# Nanobody design against a DUF433 domain-containing protein

The nanobody covers a mostly helical surface of its target, a DUF433 domain-containing protein from Halobacteriales. A tyrosine, a threonine and a histidine line this patch, with charged residues around it. Every structure and binding effect described here comes from calculation, not experiment.

Target sequence: MAQRTARIVTDEAVMGGEPRIEGHRISVRQVADWVEKGDLSAKTVADRYDLDIADVYRALTYYHEHPGEMAEVRRRRAEREARARKRAAVTPEDFENASSSEIDEPE

Starting nanobody: QVQLVESGGGLVQPGGRLRLSCAASGFTISSALMQWYRQSPGTERELVAAIQRKRGRTDYGDSVKGRFTISRDNAKTTVYLEMNSLKPEDTATYYCSAIVSGRLYWGRGTQVTVSS

Folding the sequences together gives this model.
Amino acid sequence: MAQRTARIVTDEAVMGGEPRIEGHRISVRQVADWVEKGDLSAKTVADRYDLDIADVYRALTYYHEHPGEMAEVRRRRAEREARARKRAAVTPEDFENASSSEIDEPE
Amino acid sequence: QVQLVESGGGLVQPGGRLRLSCAASGFTISSALMQWYRQSPGTERELVAAIQRKRGRTDYGDSVKGRFTISRDNAKTTVYLEMNSLKPEDTATYYCSAIVSGRLYWGRGTQVTVSS
Repeated sequence: MAQRTARIVTDEAVMGGEPRIEGHRISVRQVADWVEKGDLSAKTVADRYDLDIADVYRALTYYHEHPGEMAEVRRRRAEREARARKRAAVTPEDFENASSSEIDEPE
Repeated sequence: QVQLVESGGGLVQPGGRLRLSCAASGFTISSALMQWYRQSPGTERELVAAIQRKRGRTDYGDSVKGRFTISRDNAKTTVYLEMNSLKPEDTATYYCSAIVSGRLYWGRGTQVTVSS
């Protein structure tokens, strides 16, 4: 029986369809950010997120095999974040919460 | 231009040893993530070993840990895979890869066959 690493998969219902490590909610983009931007070793990422070391290297390899797909993933994520900031900026909840919270001068 | 050329594959008996070489050109290998992958027909490529850029930390796939050693020689611009205690399940095409400056490169592969 051939030995396999986990596959890189996509599923629209999981992480917005981002490529991810099969069986985990950890995307290829996240692994690339942690290892290449965050300067974490592959072993540290594997230990911290309970991944086989081979899965970490597979995700890094996938990231660089598919630069167009990964650029599109980052664009869609940035667009979602920009929309979330616009919705938060118009919400009046801060006004409502501020009027009820005068407690706790524990001095 | 980046090139990776593997050599050193062949037929070997179980328990035997081989050393694979990956001759690299067009970049400084200490600035790249260098990897060995392998693939048997009908399967996906499987990580064998990796050597990180900078300090050269190494990692291994579980099935080869303790039997295989990755190393690099910057003066010869070559990455090696020392393979000891070889088993029939190590039979595969072995590929060298490099991630350098955000780009991935693959060699053409070298065949290793472990059979009595």

Numbering is sequential along each chain, not by an antibody scheme. Initially, the binder's Leu33, Leu47, Ala50, Gln52 and Asp59 surround target Tyr57. Binder Gln35 and Tyr37 hydrogen-bond to target Thr61, while CDR3 covers target His64. All changes are to the binder, and each design is built from and compared with the running best.

Design 1. L33N with A50I is predicted to bind far worse. Leu33 in CDR1 and Ala50 in CDR2 both rest against target Tyr57, and the variant has no reliable binding pose. A polar amide may suit the ring poorly, or isoleucine may crowd it.

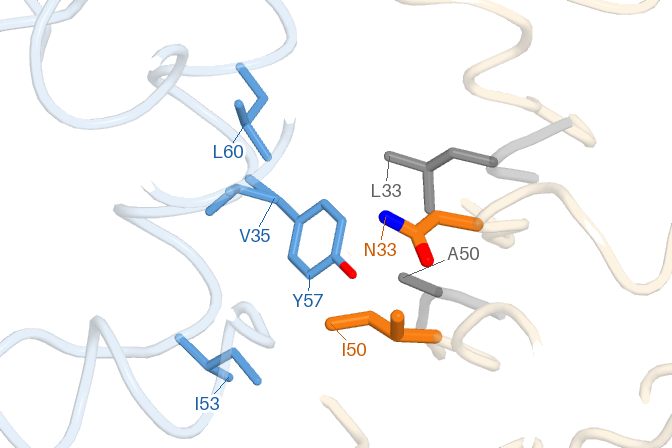
L33N and A50I near target Tyr57 and Leu60, with old side chains gray, new ones orange and target residues blue. In every panel, a dashed line is a polar contact in that particular model; a bond that most other predictions lack is treated as absent in the text.

Design 2. T28S with K54S is predicted to be harmless, leaving binding about the same. Neither the CDR1 nor the CDR2 position holds a lasting target contact, before or after, which probably explains the indifference. The starting nanobody remains the running best.

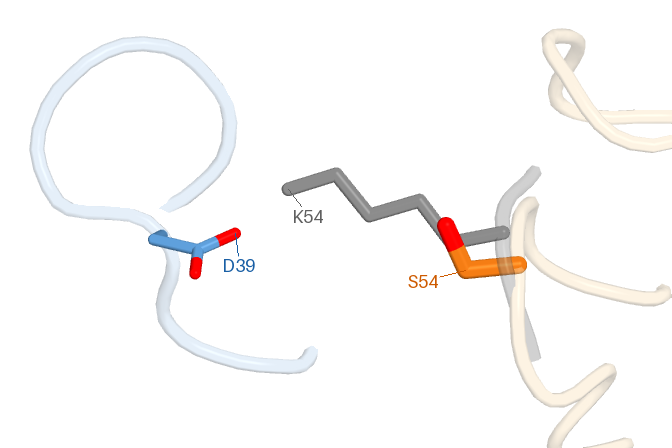
K54S with target Asp39.

Design 3. A50Q with L104Y is strongly disfavored by the calculation. Ala50 meets target Tyr57, and Leu104 in CDR3 lies across target Thr61, His64 and Glu65. With both enlarged, the binder cannot be placed confidently, perhaps for lack of room.

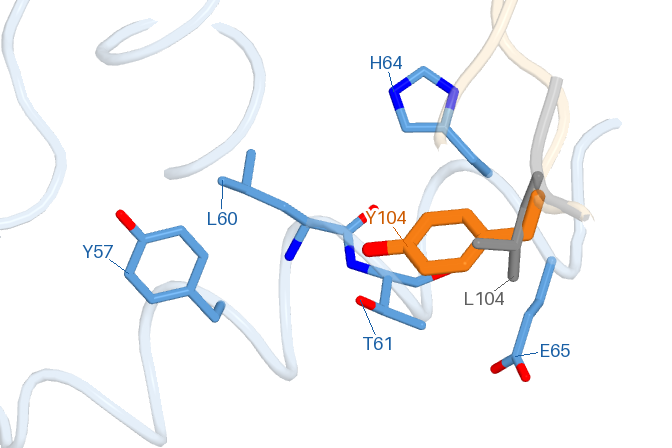
L104Y, overlaid on the earlier pose, beside target Thr61, His64 and Glu65.

Design 4. Q52N with D59M is predicted to be highly damaging. Both original CDR2 residues hydrogen-bond to target Tyr57. Asparagine may fall short of it, and methionine cannot mimic a carboxylate, but no dependable complex emerges to check either idea.

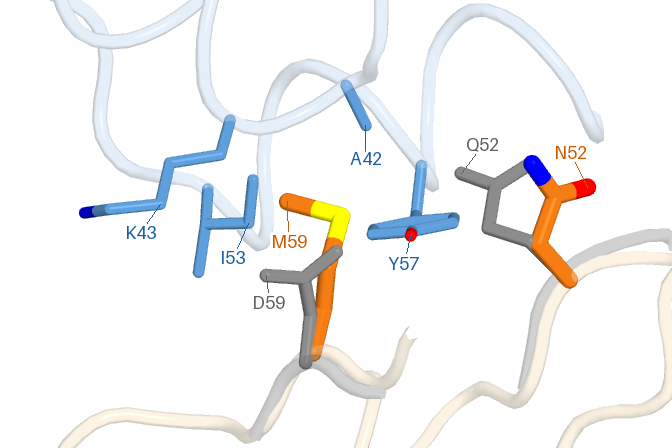
Q52N and D59M on the earlier pose, near target Ile53 and Tyr57.

Design 5. L33Y with L104F is predicted to bind much worse. Aromatic rings replace the leucines lying against target Tyr57 and the Thr61, His64 and Glu65 patch, and the binding mode becomes uncertain. One or both rings may be too bulky.

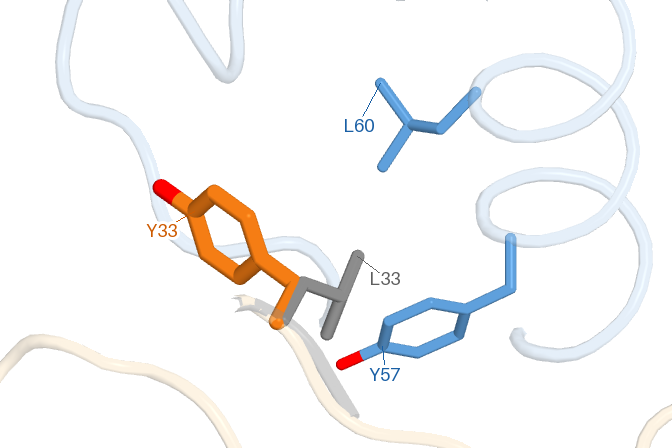
L33Y on the earlier pose, beside target Tyr57 and Leu60.

Design 6. K54G with G102N is predicted to bind better. Position 54 still has no stable target contact. In CDR3, Asn102 keeps glycine's backbone hydrogen bond to target His64 and adds packing against that residue, a plausible source of the gain. Both changes carry forward.

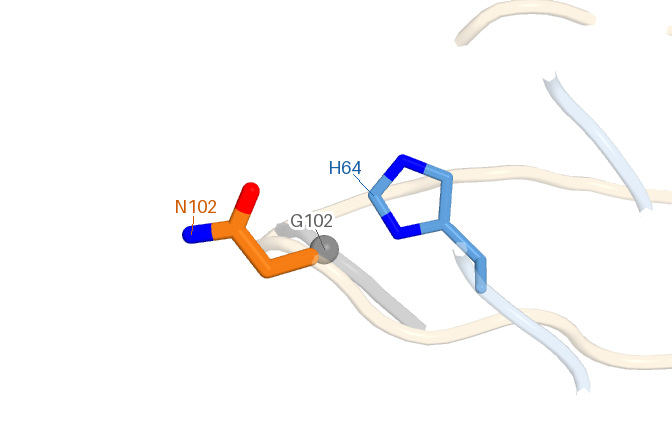
G102N beside target His64.

Design 7. R57N with L104V is favored by the calculation. Binder Arg57 in CDR2 only grazes target Ser41, and asparagine makes no persistent contact. Val104 retains leucine's contacts with target Thr61, His64 and Glu65.

Elsewhere, new hydrogen bonds join the binder's Arg45 backbone to target Arg58 and binder Trp106 to target Glu65, and binder Ile99 reaches target Thr61. Binder Asn102 loses its backbone bond. The smaller valine may let its neighbors settle differently. This becomes the running best.

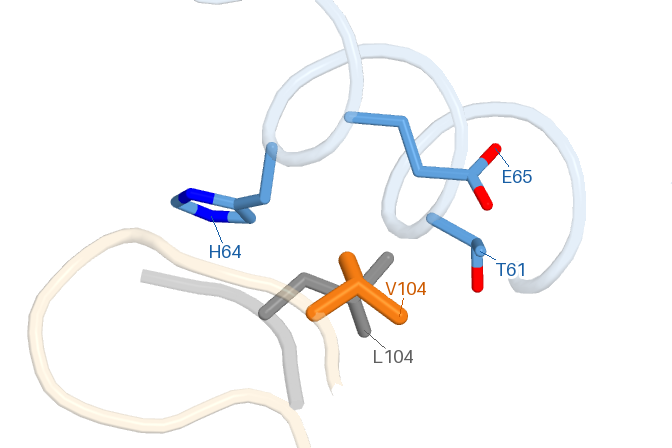
L104V against target Thr61, His64 and Glu65.

Design 8. I99L with V104T is predicted to be very harmful. In CDR3, Leu99 keeps target His64 but loses Thr61, while Thr104 trades valine's packing for hydrogen bonds to target Glu65. Binder Asn102 shifts from target His64 to Pro67, and binder Arg45 loses its backbone bond. Even with a new salt bridge from binder Arg53 to target Glu36, polar contacts appear to be poor compensation for lost packing.

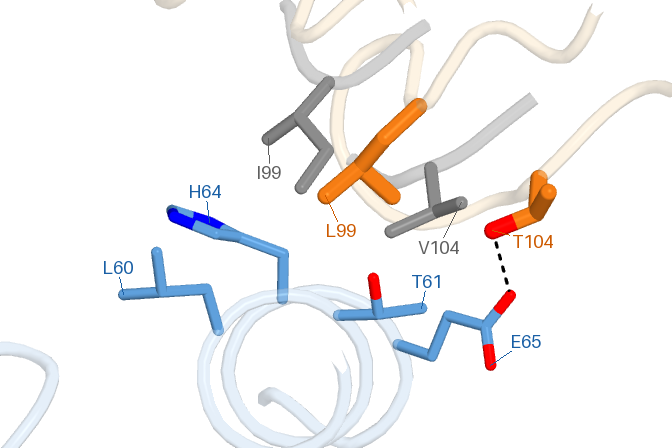
I99L and V104T near target Thr61, His64 and Glu65.

Design 9. D59N with N102S is predicted to bind worse. In the running best, Asp59 forms a salt bridge with target Lys43. Neutral asparagine loses this while keeping its contacts with target Ile53 and Tyr57. Ser102 merely brushes target His64, so either loss could contribute.

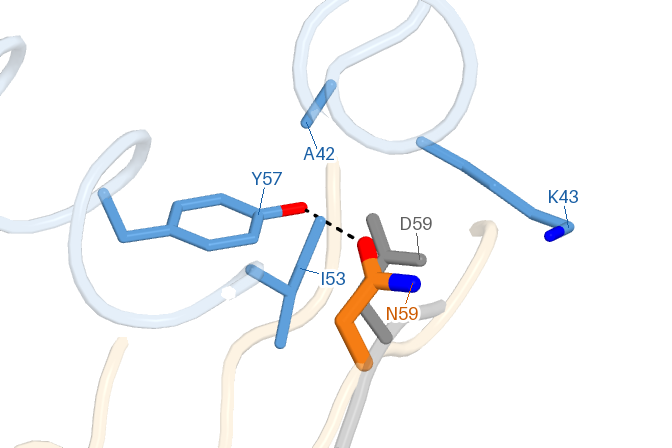
D59N among target Lys43, Ile53 and Tyr57.

Design 10. A50R with I99M is predicted to be severely damaging. No trustworthy pose results. Arginine puts a long, charged side chain where a methyl group meets target Tyr57, and flexible methionine may not reproduce isoleucine's fit against target Thr61 and His64.

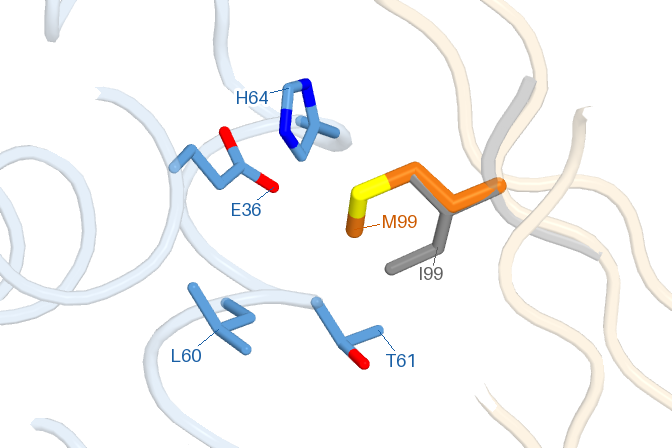
I99M on the earlier pose, near target Leu60, Thr61 and His64.

Design 11. L33Y with V104F is heavily disfavored by the calculation. The aromatic pair from design 5 again replaces aliphatic contacts at target Tyr57 and around target His64, and again leaves the pose unresolved. The intervening changes apparently do not help accommodate it.

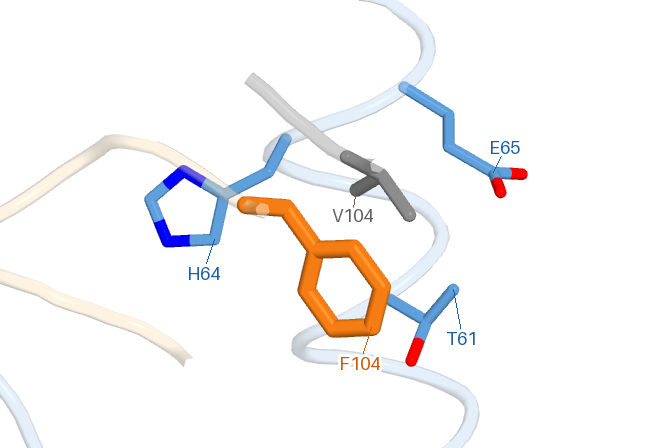
V104F beside target Thr61, His64 and Glu65.

Design 12. A50L with R53Y is predicted to bind far worse. The complex cannot be modelled reliably. Since Arg53 in CDR2 only skims target Glu36, crowding of target Tyr57 by Leu50 seems the likelier cause, though the pair does not isolate it.

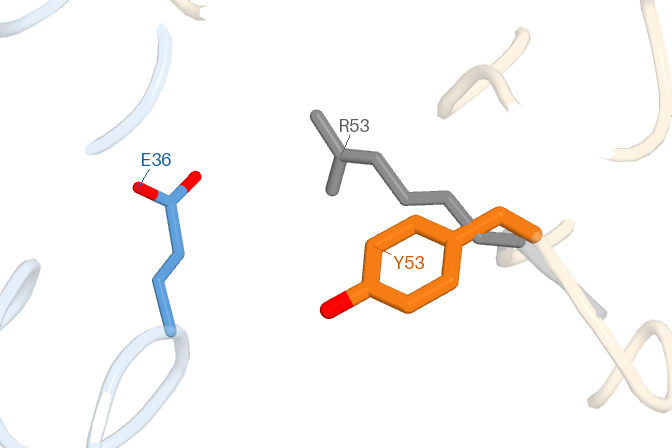
R53Y on the earlier pose, near target Glu36.

Design 13. Q52E with V104I is predicted to be advantageous. Glu52 gives up glutamine's hydrogen bond to target Tyr57, instead lying against target Ser41 and Tyr57 and bonding to the Ala42 backbone, a natural partner for a carboxylate. Ile104 covers the same target residues as valine with an extra carbon.

Binder Arg45 gains a salt bridge to target Glu65, and binder Tyr37 a hydrogen bond to the target's Tyr57 backbone. Binder Ile99 moves from target Thr61 to Leu60, while binder Asn102 loosens from target His64. Either change could drive the gain, and both enter the running best.

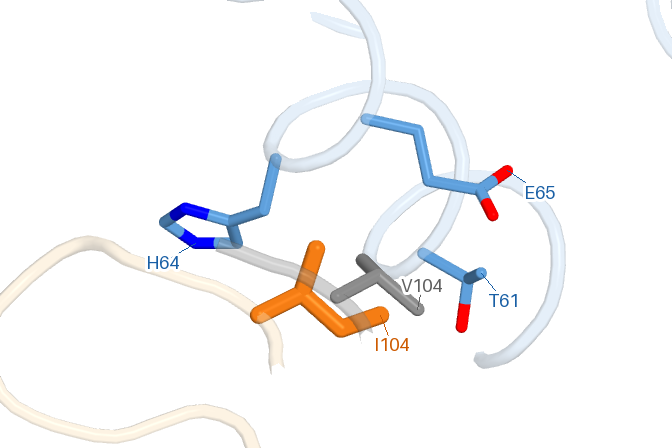
V104I against target Thr61, His64 and Glu65.

Design 14. D59Y with N102L is disfavored by the calculation. Tyr59 lies against target Ile53, Ala54 and Tyr57 but forfeits the Lys43 salt bridge and the Tyr57 hydrogen bond. Leu102 gains contacts with target Glu36 and His64, and nearby hydrogen bonds rearrange. As in design 9, losing the charge pair may matter, here despite added packing.

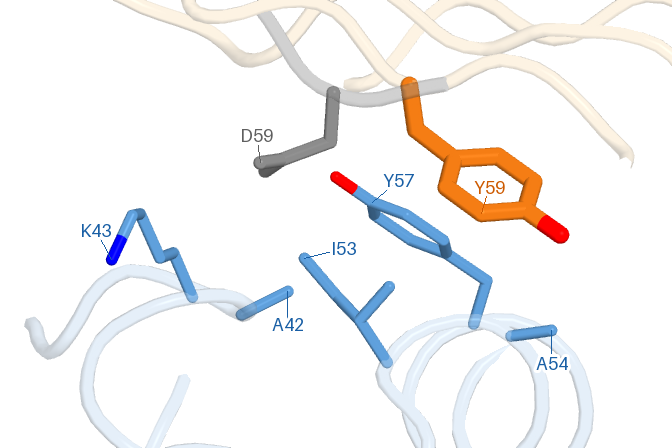
D59Y among target Lys43, Ile53, Ala54 and Tyr57.

Design 15. E52R with D59Y is predicted to be very harmful. The carboxylates that engage the target's Ala42 backbone and Lys43 both disappear, and no convincing pose remains. Arginine cannot accept glutamate's hydrogen bond and may be repelled by the lysine.

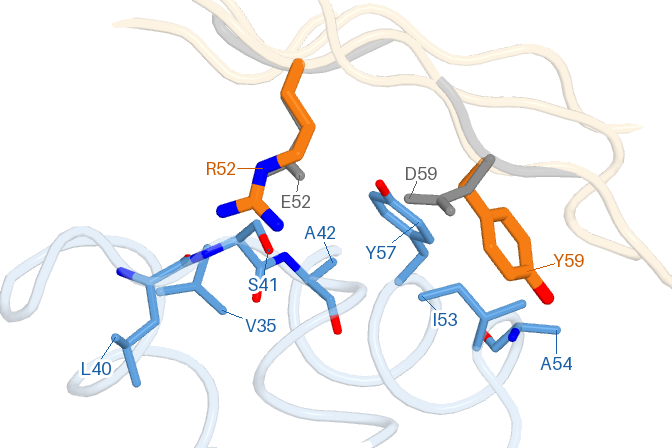
E52R and D59Y on the earlier pose, near target Ser41, Ala42 and Tyr57.

Design 16. R53N with I99K is predicted to bind much worse. Arg53 has only glancing contact with target Glu36 and Asp39, whereas Ile99 sits against target Leu60 and His64. Burying lysine's charge there could be costly, although the variant's placement is too uncertain to tell.

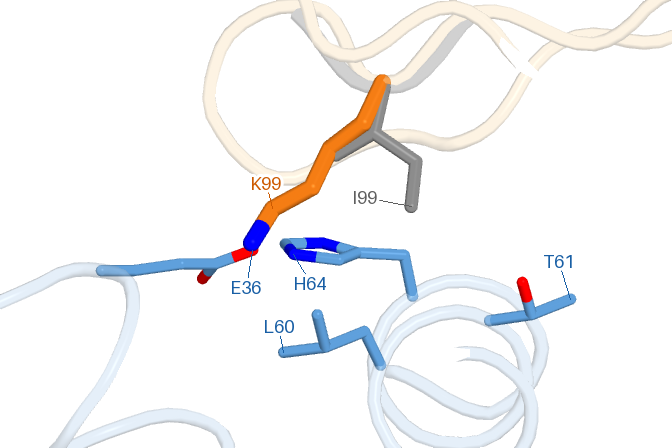
I99K on the earlier pose, near target Leu60 and His64.

Design 17. A50T with I104M is strongly disfavored by the calculation. No credible complex is found. Even threonine may be too large beside target Tyr57, or methionine may fit target Thr61, His64 and Glu65 less snugly than isoleucine.

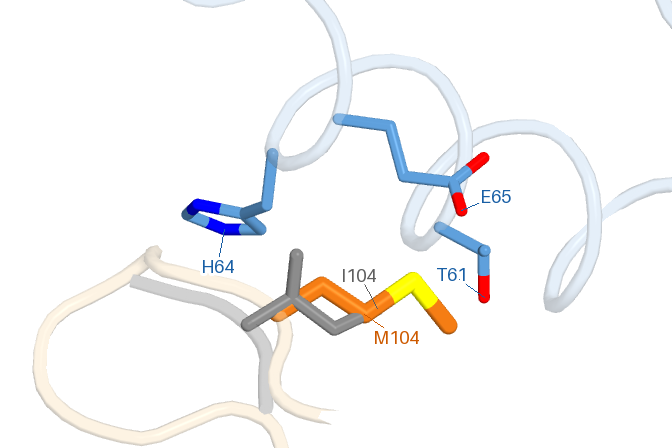
I104M on the earlier pose, beside target Thr61, His64 and Glu65.

Design 18. R53K with N57L is predicted to be highly damaging. Lys53 loses arginine's faint contacts, and Leu57 grazes target Lys43 instead of Ser41. These small differences hardly explain the result. The cause may be indirect, since binder Asp59 loses its salt bridge and binder Tyr37 its bond to the target's Tyr57 backbone, although binder Glu52 gains a bond to that tyrosine.

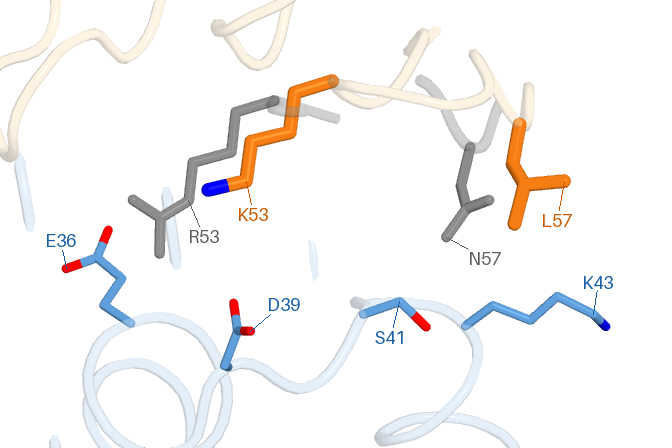
R53K and N57L near target Glu36, Asp39, Ser41 and Lys43.

Design 19. I99K with I104N is predicted to bind far worse. The two isoleucines together cover target Leu60, Thr61, His64 and Glu65. Charged and polar replacements yield no settled pose, probably because this helical face needs nonpolar cover.

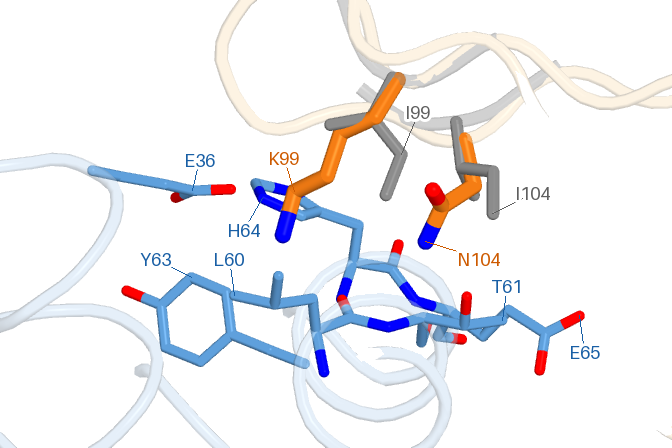
I99K and I104N on the earlier pose, near target Leu60, Thr61, His64 and Glu65.

The overall best is design 13, which carries Q52E, K54G, R57N, G102N and L104I relative to the start. It is predicted to bind far better than the starting nanobody, with a confidently modelled interface.

Final nanobody: QVQLVESGGGLVQPGGRLRLSCAASGFTISSALMQWYRQSPGTERELVAAIERGRGNTDYGDSVKGRFTISRDNAKTTVYLEMNSLKPEDTATYYCSAIVSNRIYWGRGTQVTVSS

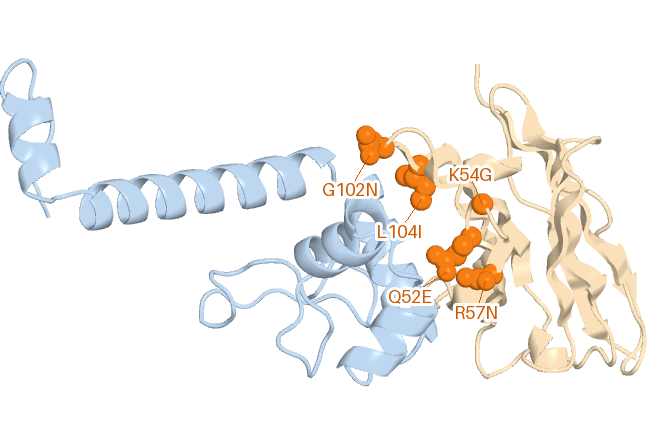
The final complex, with the target pale blue, the binder pale orange and side chains that differ from the start as orange spheres.

Because changes come in pairs, preferences at single positions remain inferences. Around target Tyr57, the predictions favor binder Leu33 and a tiny Ala50; every design enlarging position 50 is strongly disfavored. They also favor acidic residues at binder positions 52 and 59, facing the target's Ala42 backbone and Lys43. Binder Gln35, Tyr37, Arg45, Leu47 and Trp106 supply further contacts, though no design changes them.

Over target Leu60, Thr61, His64 and Glu65, the predictions favor branched, nonpolar side chains: isoleucine at binder position 99, and isoleucine or valine at 104. They argue against aromatic rings at 33 and 104, lysine at 99, polar residues at 104, and changes that break the salt bridge between binder Asp59 and target Lys43.